User: What is the target?

Advisor: It is gluconokinase from Robiginitomaculaceae, possibly one domain of it, an enzyme that phosphorylates gluconate.

User: I have its sequence and that of an 80-residue minibinder.

Target: MSAGSSYEMIMLDGHIIIMGVSGCGKSTVGKMLAEHLGRPFLEGDDFHPAENVSKMASGQALTNQDREAWIKALCHSANESQLSIIACSALNATVRNWLGAGLEKSVSYIWLKGSETLLAKRLATRSNHFFSPSLLASQFAALDPQEDAIAVSVNQPVEAIIAEILSALDDE

Starting binder: ELEEALQKLTPEQREEYYEVVRDISDYQSPFERAAERALGEPIEAGPNALEIILSYMNPAEREFFLEQIERLRELLELMQ

Folding the sequences together gives this model.
């Protein structure tokens, strides 16, 4: 397979975070981007401490302290690795602040925009009520403006998403 | 506009809305990953994704998750 040639055109100077809501394709996009760039891929979901896993298994929500422990574990792993592509739902500024403080190298954020429509459809299968995709999208955007992130639409094939990300990274 | 819709909630309900949306998104994510690894393919856009994810949860996990979905529905009705 000759898939590695395009990564030689783009020089990374920091980690890349692929972010969006659950179900948006962060892991798929992140794995493909990492392959293109010849970089490691880190799945953020894999870094929850055992205490968080146990808390969730008992049907409890994670606290902000639990989430901070999760991000610290992720950053520790990333700091031991080469510059990486990381899948993480860093949609609010608190999580991004923890990532910025914990990572030794700089960070660029890719926001998979439009994923709220997919979430709304997923949730509607268990409800007799319409879930408004625009209200969900506005809520995620309104919590923490994504002004520093490169926004890429999810309403296209994954190959086109990758091409758009690579183009945006090259234009920086 | 989102700000107009949010003004129909009390400050406590607005805080709850943010937490519920976050909990729904974050809580399901590890189970989605487990399902994808077992199936060998992504499930993010599939028509049965939610049912597949629920099948990887134990009863306590399912009860909590489904309660959050119902609470989100209730909050969205108040915002209409």
């Amino acid at each position: 397979m000759s898939a590695g040639s395009s990564y030689e055109m783009i020089m990374l100077d920091g980690h890349i975070i692929i972010m969006g809501v659950s179900g948006c394709g962060k892991s798929t996009v992140g794995k493909m981007l990492a392959e293109h760039l010849g970089r490691p891929f880190l799945e953020g979901d894999d870094f929850h401490p055992a205490e968080n896993v146990s808390k969730m298994a008992s049907g409890q929500a994670l606290t902000n302290q639990d989430r901070e422990a999760w991000i610290k574990a992720l950053c520790h792993s990333a700091n031991e690795s080469q510059l990486s592509i990381i899948a993480c739902s860093a949609l609010n500024a608190t999580v991004r602040n923890w990532l910025g403080a914990g990572l030794e190298k700089s960070v660029s954020y890719i926001w998979l925009k439009g994923s709220e429509t997919l979430l709304a459809k997923r949730l509607a299968t268990r409800s007799n009520h319409f879930f408004s995709p625009s209200l969900l999208a506005s809520q995620f955007a309104a919590l923490d403006p994504q002004e520093d992130a490169i926004a890429v639409s999810v309403n296209q094939p994954v190959e086109a998403i990758i091409a758009e990300i690579l183009s945006a990274l090259d234009d920086e | 506009e989102l700000e107009e819709a949010l003004q129909k909630l009390t400050p406590e309900q607005r805080e709850e809305y943010y937490e519920v949306v976050r909990d729904i998104s974050d809580y399901q994510s590890p189970f989605e990953r487990a399902a994808e690894r077992a199936l060998g393919e992504p499930i993010e856009a599939g028509p049965n994704a939610l049912e597949i994810i629920l099948s990887y949860m134990n009863p306590a996990e399912r009860e909590f998750f489904l309660e959050q979905i119902e609470r989100l529905r209730e909050l969205l009705e108040l915002m209409q």

Where does the binder sit?

Advisor: Its helix 2 lies against target S22, D45, D46, M56 and R67. Helix 3 meets target R122 and R126, while helix 4 reaches target A57, F131 and L135. All structures and binding outcomes here are computed predictions, not measurements.

User: Taking the starting binder as the incumbent, the best design so far, what does L66V in helix 4 do?

Advisor: Predicted affinity falls sharply. The leucine rests against target R126, and the variant has no reliably modelled placement. Shorter, beta-branched valine may lose that reach, and it suits helices less well.

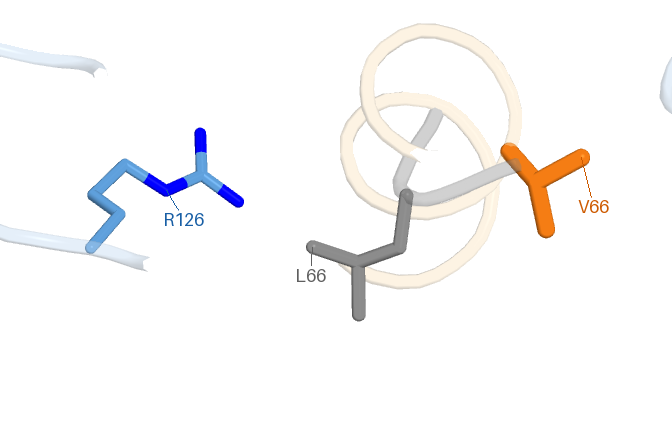
L66V near target R126, with the old side chain gray, the new one orange and target residues blue. Throughout, dashed lines are the polar contacts of just the one model drawn; only those that persist from model to model count as bonds in the text.

User: What about S25A in helix 2?

Advisor: It is predicted to destabilize the complex greatly. The serine only grazes target S22, yet with alanine the model finds no convincing arrangement. So faint a contact does not explain the loss.

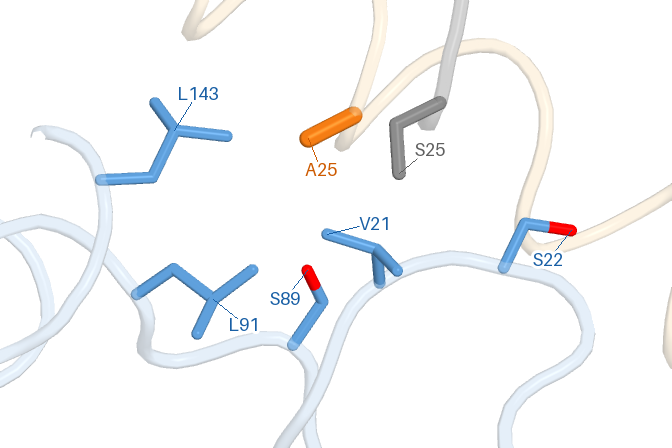
S25A with target V21, S22, S89, L91 and L143.

User: And R73M in helix 4?

Advisor: This variant is expected to be a much weaker binder. The arginine lies against target F131, and with methionine the binding mode becomes uncertain. An aromatic ring may favor arginine's flat, charged tip over a plain hydrophobic chain.

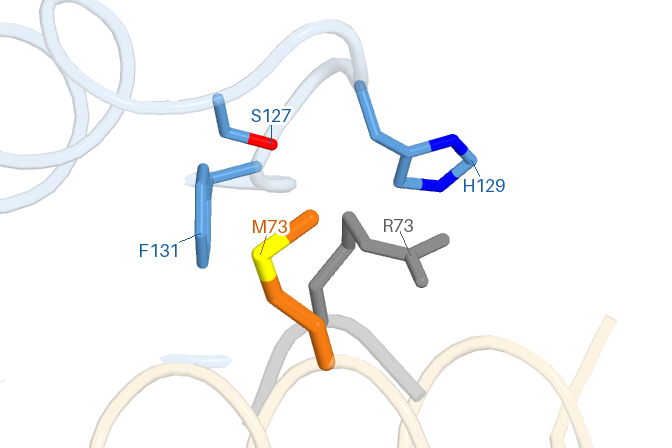
R73M laid onto the earlier design's pose, with target S127, H129 and F131.

User: How does R37W in helix 2 fare?

Advisor: Predicted affinity falls steeply. The arginine forms a salt bridge with target D46, which neutral, bulky tryptophan cannot replace. That may be why the variant has no dependable pose.

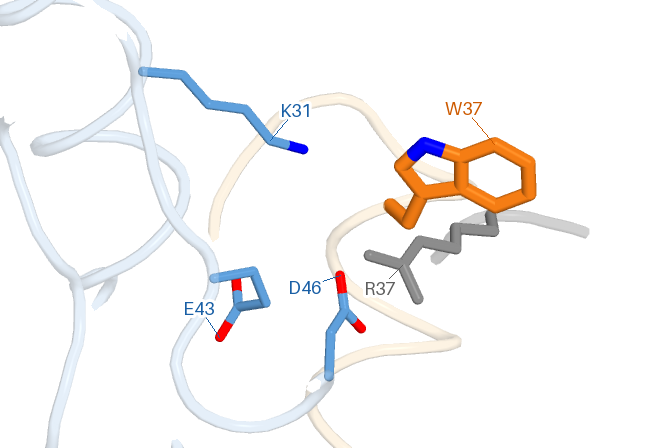
R37W laid onto the earlier design's pose, with target K31, E43 and D46.

User: What happens with E61A in helix 4?

Advisor: Predicted affinity rises, and this variant becomes the incumbent. The glutamate packs against target A57, whereas alanine just brushes target M56, A57 and G59. Binder N58 now packs against A57, though some contacts with target G23, R122 and R126 go. Plausibly, this uncharged patch prefers a small methyl group to a carboxylate that must shed water.

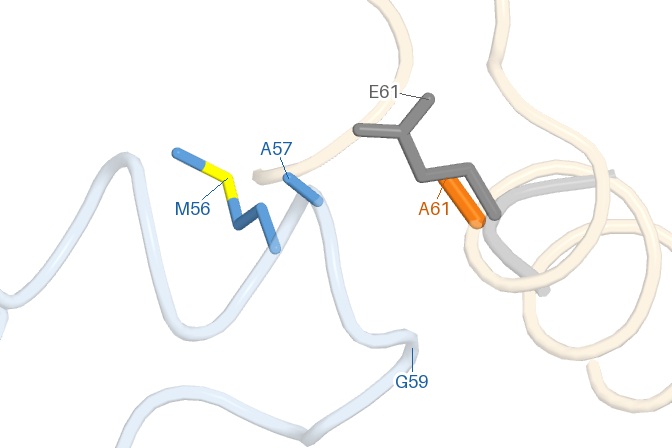
E61A with target M56, A57 and G59.

User: With E61A in place, what does L54E in helix 3 do?

Advisor: It is predicted to destabilize the complex severely. The leucine hardly reaches target R126, while glutamate forms salt bridges with target R122 and R126. The binder also shifts, picking up contacts with target N92, K121 and L143. The new charge pairs may come at the cost of a poorer overall fit.

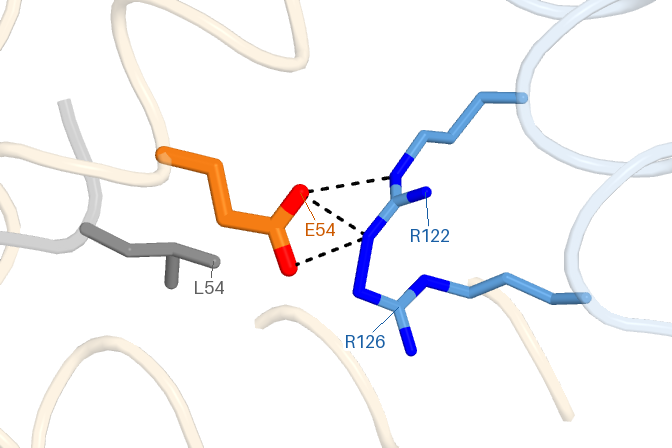
L54E with target R122 and R126.

User: And S29G in helix 2?

Advisor: Predicted affinity is about level, so the incumbent stays. The serine's hydrogen bond to target D45 gives way to faint contact with target D45 and S89. The pose shifts: binder R33 loses its salt bridge to D45, while binder E32 gains one to target K26. Gains and losses may cancel.

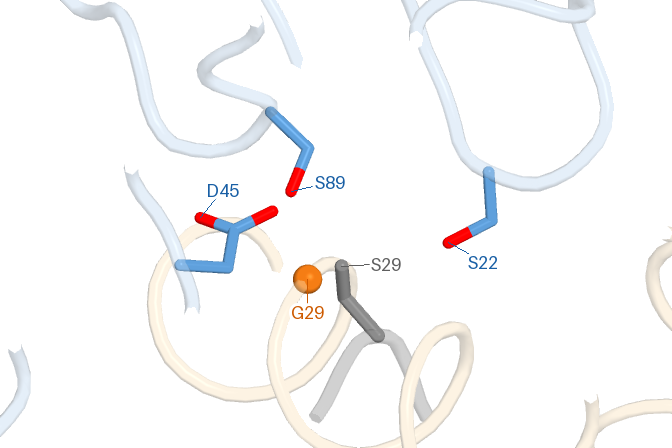
S29G with target S22, D45 and S89.

User: What about Y17Q in helix 2?

Advisor: A far weaker binder is expected. The tyrosine sits against target Q139, and the glutamine variant cannot be placed with confidence. The ring's broad packing surface may be what is missed.

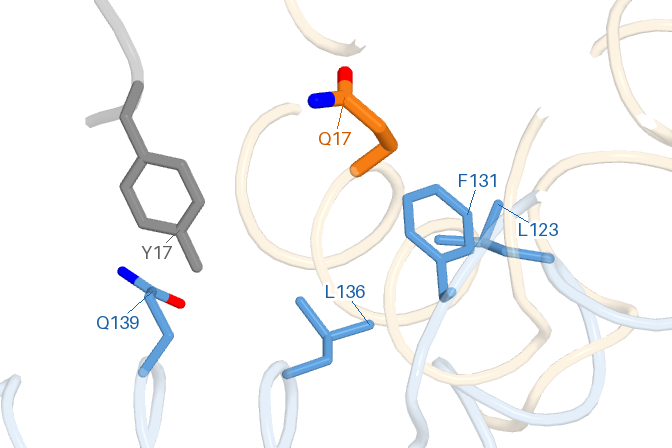
Y17Q laid onto the earlier design's pose, with target L123, F131, L136 and Q139.

User: How does L54M compare with the incumbent?

Advisor: Predicted affinity falls a long way. Both leucine and methionine only skim target R126, so the contacts offer no explanation.

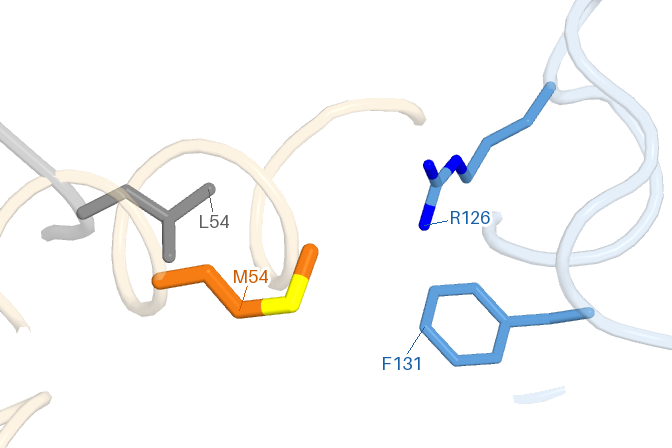
L54M with target R126 and F131.

User: What does S29K do?

Advisor: It is predicted to destabilize the complex heavily. The serine hydrogen-bonds to target D45, and although lysine might seem a natural partner for that acid, no trustworthy pose emerges. Since glycine is tolerated, the likely problem is lack of room.

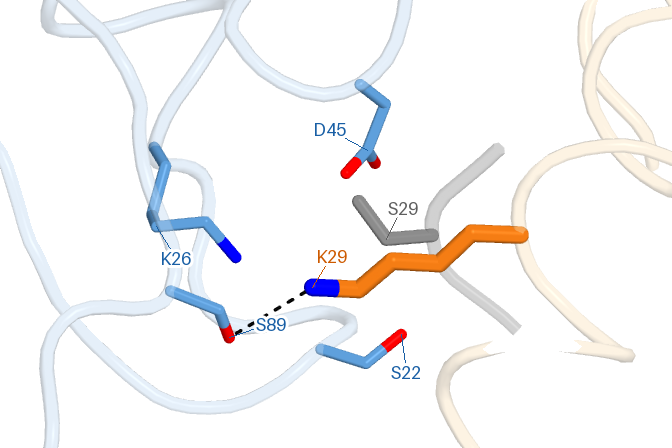
S29K with target S22, K26, D45 and S89.

User: And P30F in helix 2?

Advisor: This edit is predicted to stabilize the complex, and it joins E61A in the incumbent. Proline packs against target D45 and M56, while phenylalanine spreads across target H48, V53 and M56. The larger ring probably covers this mostly nonpolar patch better. Binder R33 also switches its salt bridge from target D45 to D46, lying near the like-charged target K31, and binder I69 meets target F131.

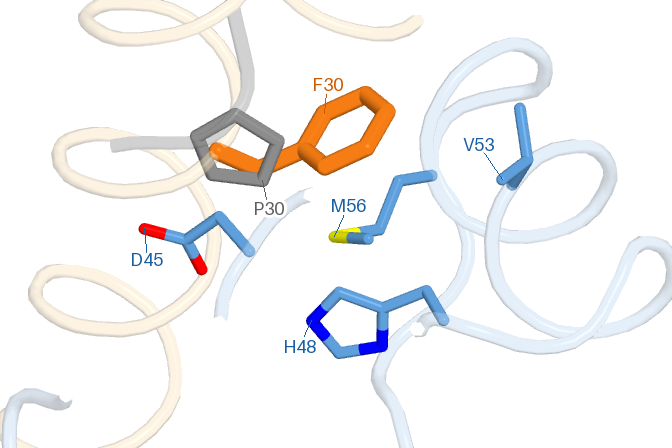
P30F with target D45, H48, V53 and M56.

User: What does L54E do on this background?

Advisor: Predicted affinity hardly moves, and the edit is not kept. Here the leucine has no consistent target contact, and glutamate adds a salt bridge to target R122, while binder R73 loses contact with target F130. The same edit is costly before P30F, so its effect seems to depend on how the rest of the binder sits.

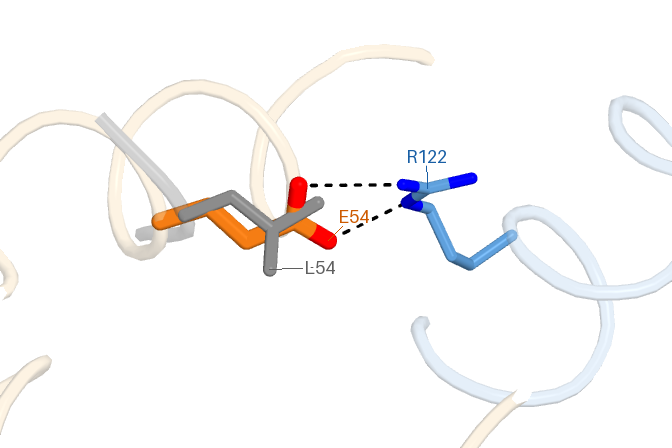
L54E with target R122.

User: What about E32Q in helix 2?

Advisor: The variant is expected to bind about as well as the incumbent, which stays. Glutamate hydrogen-bonds to target S22 and the backbone of target G23, and glutamine keeps only the S22 bond. The charge itself appears dispensable.

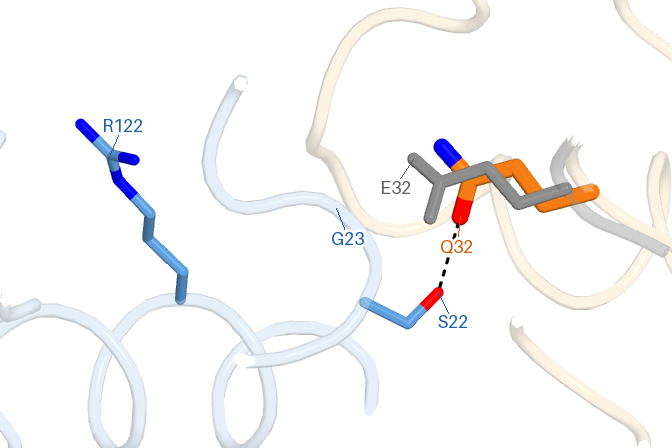
E32Q with target S22, G23 and R122.

User: How does D26F in helix 2 fare?

Advisor: Predicted affinity falls markedly. The aspartate packs against target L62 and forms a salt bridge with target R67. Phenylalanine lies against target R67 and W70 but has no charge to offer, and binder F30 loses contact with target H48. Despite new polar contacts elsewhere, the ring seems a poor trade for the charge pair.

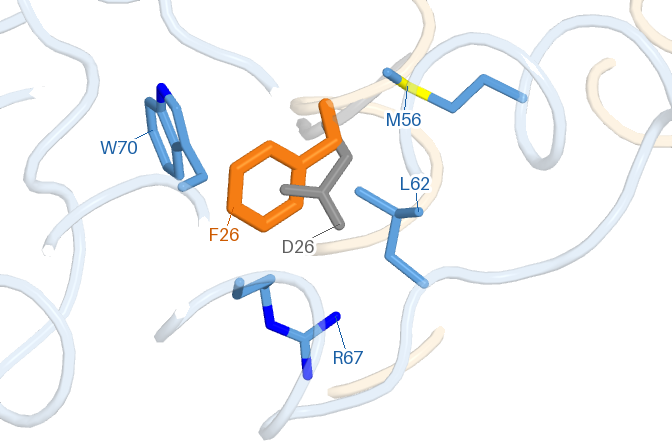
D26F with target M56, L62, R67 and W70.

User: And L2R in helix 1?

Advisor: The complex is predicted to be about as stable, so leucine stays. It grazes target A142, and arginine likewise grazes target F140 and A141. The position is probably too peripheral to matter much.

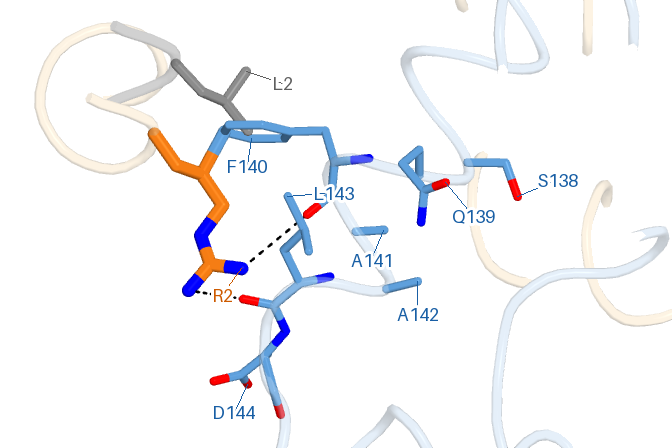
L2R with target residues S138 through D144.

User: What happens with I53K in helix 3?

Advisor: The variant is expected to be a weaker binder. Isoleucine has no lasting target contact, and lysine only brushes target S22 and L123. It may bring an unpaired charge to the interface, though such light contacts leave the cause open.

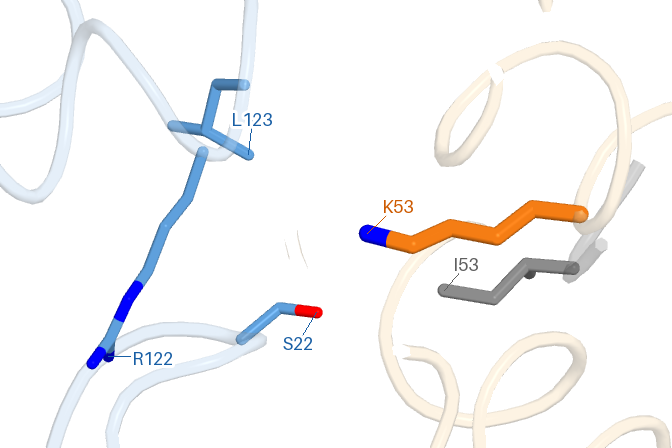
I53K with target S22, R122 and L123.

User: What does E36R in helix 2 do?

Advisor: Predicted affinity is essentially unchanged, so the edit is not carried forward. Glutamate scarcely reaches target S27. Arginine hydrogen-bonds to it and forms a salt bridge with target E43, but also sits near positive target K31, which may offset the gains.

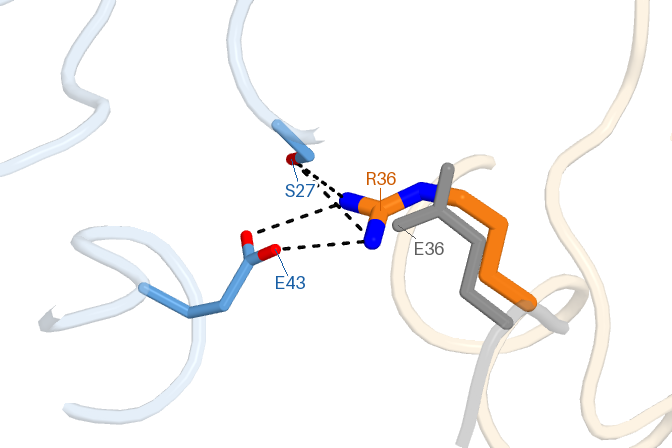
E36R with target S27 and E43.

User: Which design is best overall?

Advisor: The one carrying E61A and P30F. It is expected to be a much stronger binder than the start, and its interface is modelled with confidence.

Final binder: ELEEALQKLTPEQREEYYEVVRDISDYQSFFERAAERALGEPIEAGPNALEIILSYMNPAAREFFLEQIERLRELLELMQ

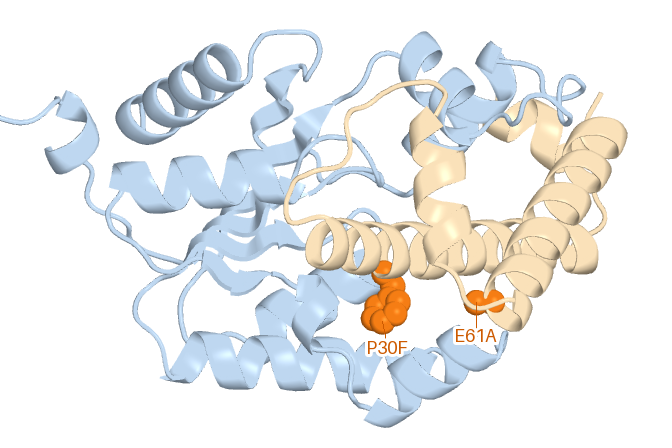
The final complex, with the target pale blue, the binder pale orange and the side chains that differ from the start as orange spheres.

User: So what does this target want from a binder?

Advisor: The predictions favor an interface built around binder helix 2. An aromatic ring at position 30 covers target H48, V53 and M56, with binder Y27 and F31 also against M56. Charge pairs flank this patch: acidic binder D23 and D26 face target R67, and basic binder R33 and R37 face target D46. Position 29, beside target D45, should stay small, and position 32 can be an acid or an amide that hydrogen-bonds to target S22.

On binder helix 4, the predictions favor a small, uncharged side chain at 61 against target A57, with I69, R73 and L76 lying along target F131, F130 and L135. They also favor keeping binder Y17, S25, I53, L54 and L66, although these make no steady contact in the final model.

They argue against aromatic rings in place of the salt bridges at binder positions 26 and 37, and against lysine at 29 or 53. An added salt bridge is no guarantee either, since those at binder positions 36 and 54 bring no predicted gain.